Our target is a DUF6968 domain-containing protein from Sorangium cellulosum, and our starting design is a 66-residue minibinder. Every structure and binding outcome here is computed rather than measured.

The target sequence: MENVWAERKLTFIPHGSDERFFLFVWLGRPYTEPGKVWRVDLEIQQGTDEPLRTHASGDDSMQALQTALAAIPGLLSKWRDRGRLTWEGSDGTGFGD

The starting design: SPYTPEEIVEIVRDAVIEAVEGKGYKPEDFSFLGFQDWFIENVGDEYTDEERKAYFRALLKTLAEL

Let's look at how it sits. The binder lies against the target's strands, where its E28 and F30 make backbone hydrogen bonds to target K9, and its F32 and L33 do the same with target E7. Binder P27 rests on target F22, while F32 and L33 cover target V4.

Binder F32, K53, F56 and L60 gather on an aromatic patch formed by target F24 and W26. Helix 3 also supplies two salt bridges, from binder K53 to target E43 and from binder E50 to target R53.

## S31T/A64E

Variant S31T/A64E is predicted to enhance affinity. Binder loop position 31 only grazes target E7, as either serine or threonine, while E64 on helix 3 brushes target T48 where alanine had no lasting contact.

Elsewhere, binder P27 gains a backbone hydrogen bond to target K9, binder L60 settles on target T48, and binder R57 stops packing against target Q45. The benefit may be indirect, and we can't assign it to either mutation. We carry both forward.

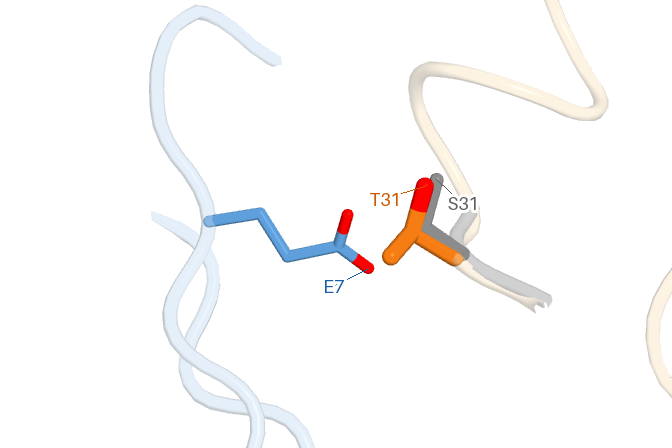
S31T beside target E7, with the old side chain in gray, the new one in orange and the target's residues in blue. Dashes in these pictures mark polar contacts in a single prediction; only those that persist from model to model count as bonds in the text.

## K61Q

Set against the best design so far, K61Q is predicted to bind better. On helix 3, the lysine leans on target T48, whereas the glutamine hardly reaches it. That lighter contact doesn't explain the gain. K61Q joins the first two mutations.

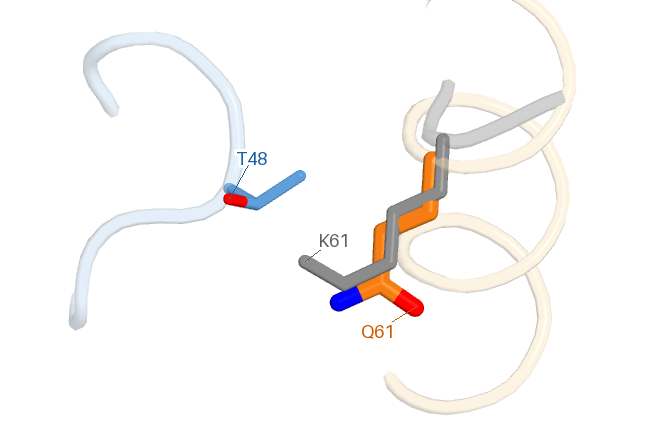
K61Q beside target T48.

## F32N/E50N

For F32N/E50N, the computed verdict is strongly unfavorable, and the binder can't be placed reliably. Binder F32 had covered target V4 and W26, and binder E50 had paired with target R53. Asparagine offers neither an aromatic ring nor a charge, so either loss could matter.

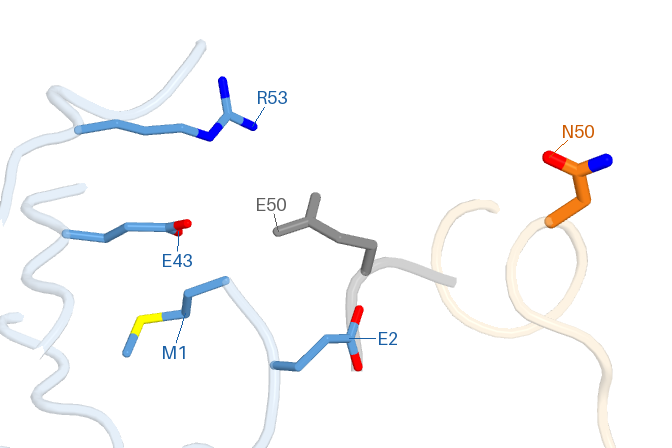
E50N laid onto the earlier design's pose, with target M1, E2, E43 and R53.

## E21R

The affinity of E21R is estimated to be close to that of the best design so far. Neither residue at this helix 1 position keeps contact with the target, which probably explains why reversing the charge is tolerated. We keep E21.

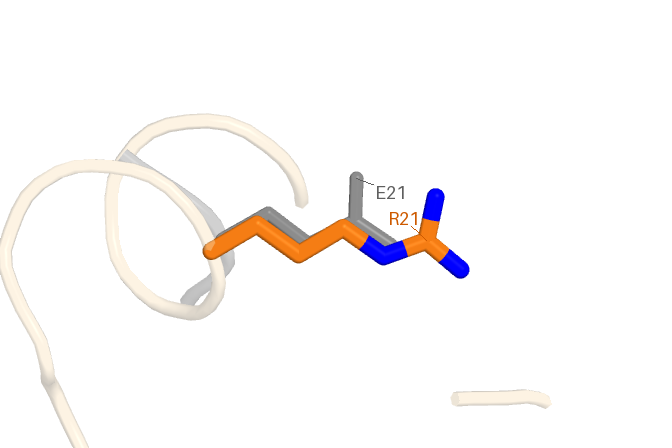
E21R, with no target residue near enough to be drawn.

## D49G

Variant D49G is predicted to lower affinity sharply, leaving its pose uncertain. In the best design so far, D49 at the start of helix 3 hydrogen-bonds with the target's N-terminal loop at E2, N3 and V4. Glycine has no side chain to accept hydrogen bonds, and it may loosen the helix too.

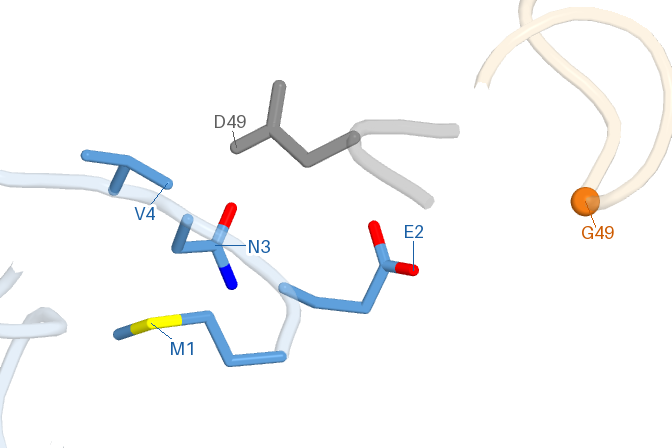
D49G overlaid on the earlier pose, with target M1, E2, N3 and V4.

## T31K

Compared with the best design so far, T31K has far worse predicted binding and no dependable placement. The threonine only skims target E7, so lost contacts tell us little. Perhaps a long, charged side chain disturbs the binder loop that lines up with the target's strand.

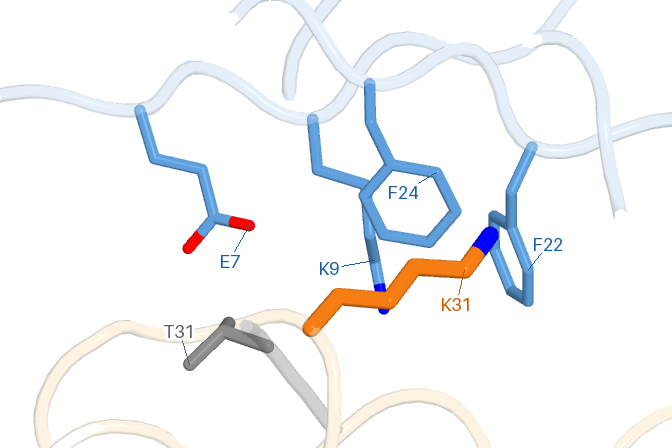
T31K overlaid on the earlier pose, with target E7, K9, F22 and F24.

## K53M

Turning to K53M, the modelled verdict is heavily unfavorable. Methionine on helix 3 still lies against target W26, but it can't form the lysine's salt bridge to target E43. Binder R57 takes up E43 instead, while coming near the like-charged target R53, and binder E50 loses its bridge to R53. Packing alone appears insufficient at this position.

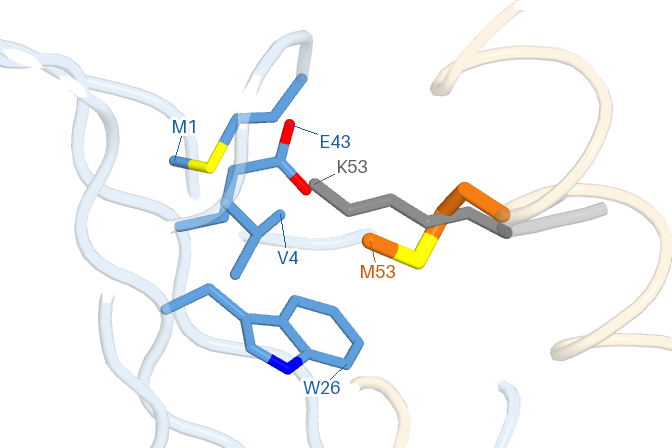
K53M among target M1, V4, W26 and E43.

## T31E/D49S

The affinity of T31E/D49S is estimated to be far below that of the best design so far, and no trustworthy pose emerges. Glutamate could repel the nearby target E7, and serine may fail to reproduce the aspartate's bonds to the backbone of target N3 and V4. We can't separate the two effects.

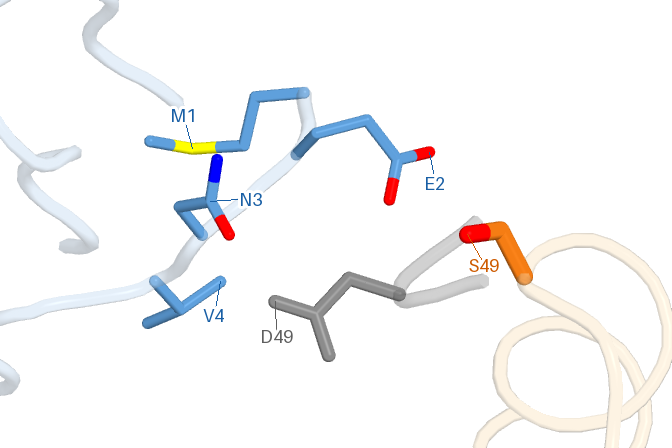
D49S overlaid on the earlier pose, with target M1, E2, N3 and V4.

## F30W

Variant F30W is expected to lower affinity. This binder loop position keeps its backbone hydrogen bond to target K9, so the contacts don't account for the decline. The larger ring may simply fit the loop less well.

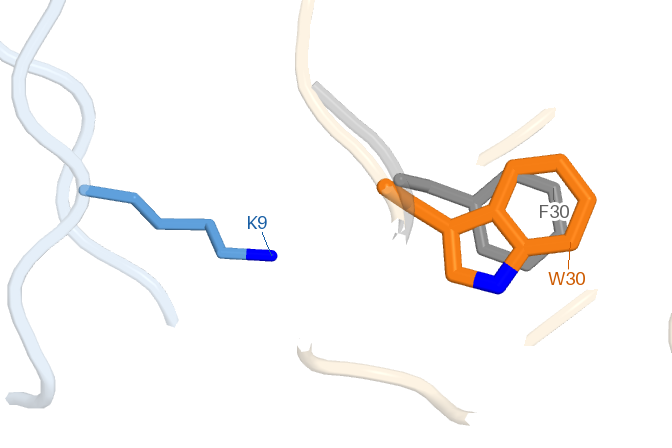
F30W beside target K9.

## L33Y

Against the best design so far, L33Y is computed to bind much worse. The leucine on helix 2 nestles against target V4, A6 and E7. Tyrosine keeps the backbone bond to E7 but trades that packing for hydrogen bonds to the backbone of target V4 and W5. Binder P27 also loses its bond to target K9. The new polar contacts seem a poor exchange for a snug nonpolar fit.

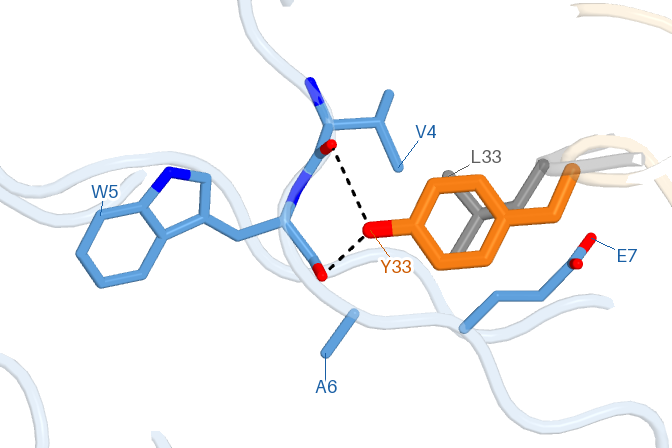
L33Y with target V4, W5, A6 and E7.

## K53I

For K53I, the predicted verdict is strongly unfavorable. Like methionine, isoleucine keeps contact with target W26 and gives up the salt bridge to target E43. With two hydrophobic replacements faring alike, we can infer that the lysine's positive charge matters.

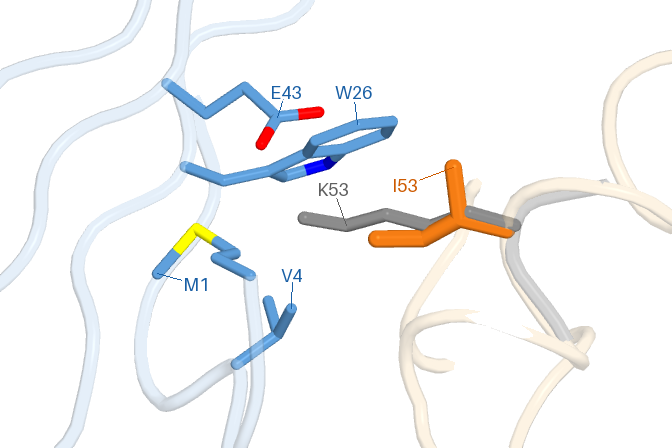
K53I among target M1, V4, W26 and E43.

## F30E

The estimated affinity of F30E is much lower than that of the best design so far, and its placement is unresolved. Glutamate could in principle make the same backbone bond to target K9. Taken with F30W, this suggests that phenylalanine's size and nonpolar character help shape the binder loop.

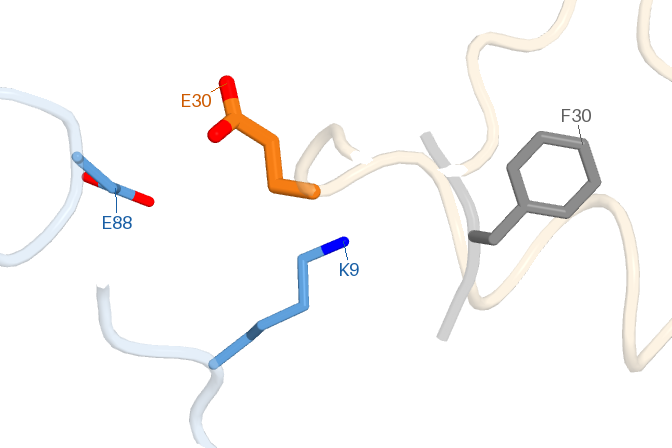
F30E overlaid on the earlier pose, with target K9 and E88.

## F56G

Variant F56G is predicted to weaken affinity greatly, with no reliable bound arrangement. The phenylalanine reaches from helix 3 onto target F24 and W26. Glycine removes the whole ring, probably uncovering that aromatic patch and making the helix less stable.

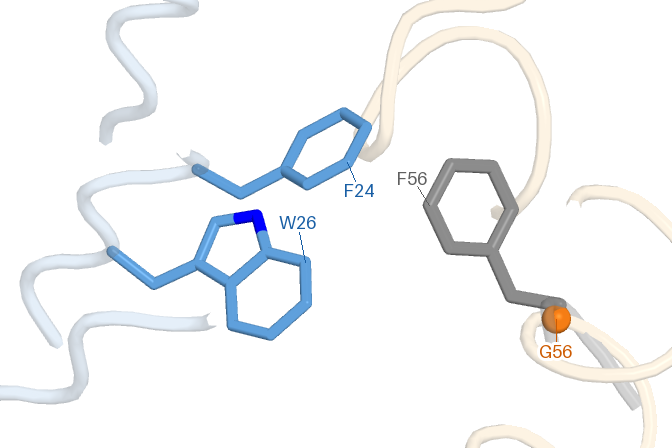
F56G overlaid on the earlier pose, with target F24 and W26.

## D49E/L60F

Next to the best design so far, D49E/L60F has far worse modelled binding and a doubtful pose. Glutamate keeps the charge, but its extra length may spoil the bonds to the target's N-terminal loop. Phenylalanine may crowd the spot where binder L60 meets target F24 and T48. Either could be responsible.

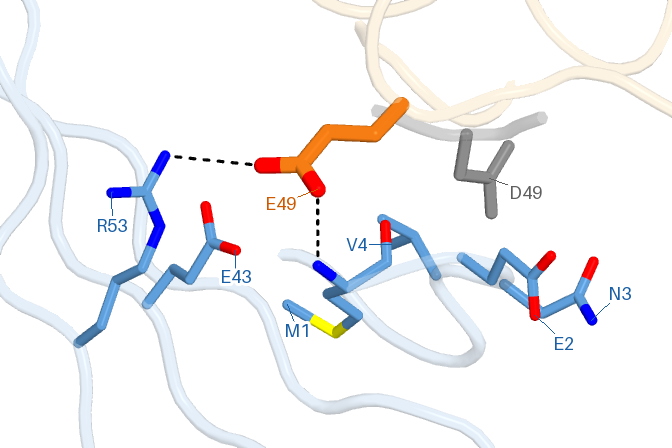
D49E with target M1, E2, N3, V4, E43 and R53.

## L33I/K53E

Looking at L33I/K53E, the computed verdict is very unfavorable, and we have no secure pose to inspect. Isoleucine reshapes the side chain that fitted against target V4, A6 and E7, while glutamate would face target E43 with a like charge. Repulsion fits what we have seen at binder position 53, though L33I may contribute.

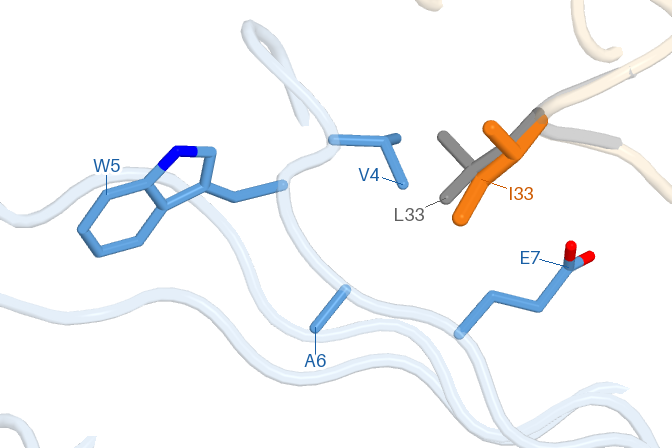
L33I overlaid on the earlier pose, with target V4, W5, A6 and E7.

## Q36R

The affinity of Q36R is estimated to be higher than that of the best design so far, which is still S31T/K61Q/A64E. The glutamine on helix 2 only brushes target V4, whereas arginine hydrogen-bonds to its backbone, plausibly thanks to its longer reach. Binder E28 also gains packing against target F22, while binder L33 loses touch with target A6. We carry Q36R forward.

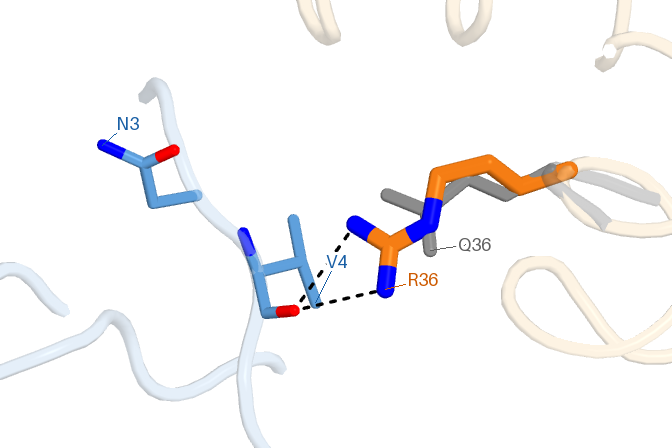
Q36R beside target N3 and V4.

## R36N/E50K

Variant R36N/E50K is predicted to reduce affinity steeply. The shorter asparagine loses the bond to target V4. Lysine makes a backbone hydrogen bond to target E2, but gives up the glutamate's salt bridge to target R53 and its contacts with target M1. Removing an acid from beside target E2 and E43 evidently doesn't make up for this, though we can't divide the cost between the mutations.

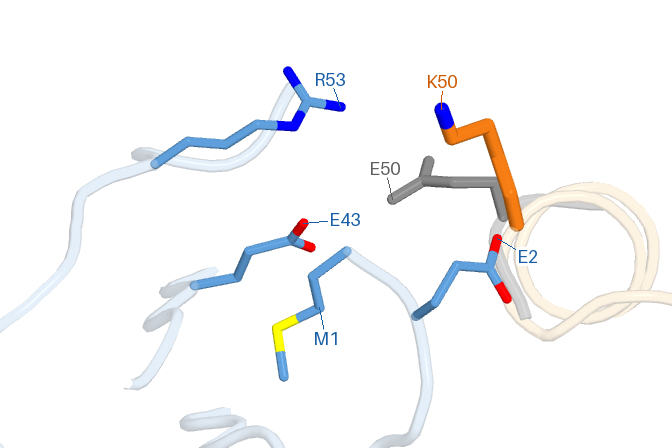
E50K with target M1, E2, E43 and R53.

## What this target wants

The best design overall is S31T/Q36R/K61Q/A64E. It is predicted to bind far better than the start, and its interface is modelled with confidence.

Its sequence: SPYTPEEIVEIVRDAVIEAVEGKGYKPEDFTFLGFRDWFIENVGDEYTDEERKAYFRALLQTLEEL

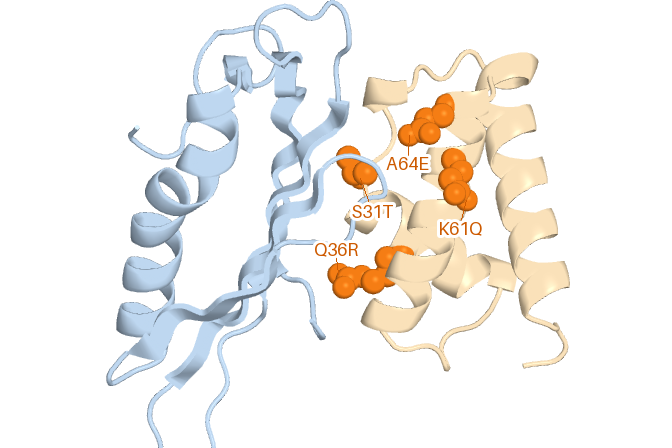
The whole final complex, with the target in pale blue, the binder in pale orange and the side chains that differ from the start as orange spheres.

So what should we take away? The predictions favor a binder whose loop and second helix make backbone hydrogen bonds to target E7 and K9. Along that stretch they prefer phenylalanine at 30, a small neutral residue such as threonine at 31, and leucine at 33. They also favor nonpolar cover for target F24 and W26 from binder F32, F56 and L60, although only F56 is varied alone.

Around that core, they favor lysine at binder position 53, which both lies on target W26 and pairs with target E43. Aspartate at 49 and arginine at 36 engage the target's N-terminal backbone. Glutamate at 50 pairs with target R53, though the case for it rests on double mutations. Binder Q61 and E64 belong to the favored design without a clear explanation from their contacts.

The predictions argue against removing the positive charge at binder position 53, cutting 49 or 56 back to glycine, enlarging 30 or 33, and putting a charge at 30 or 31.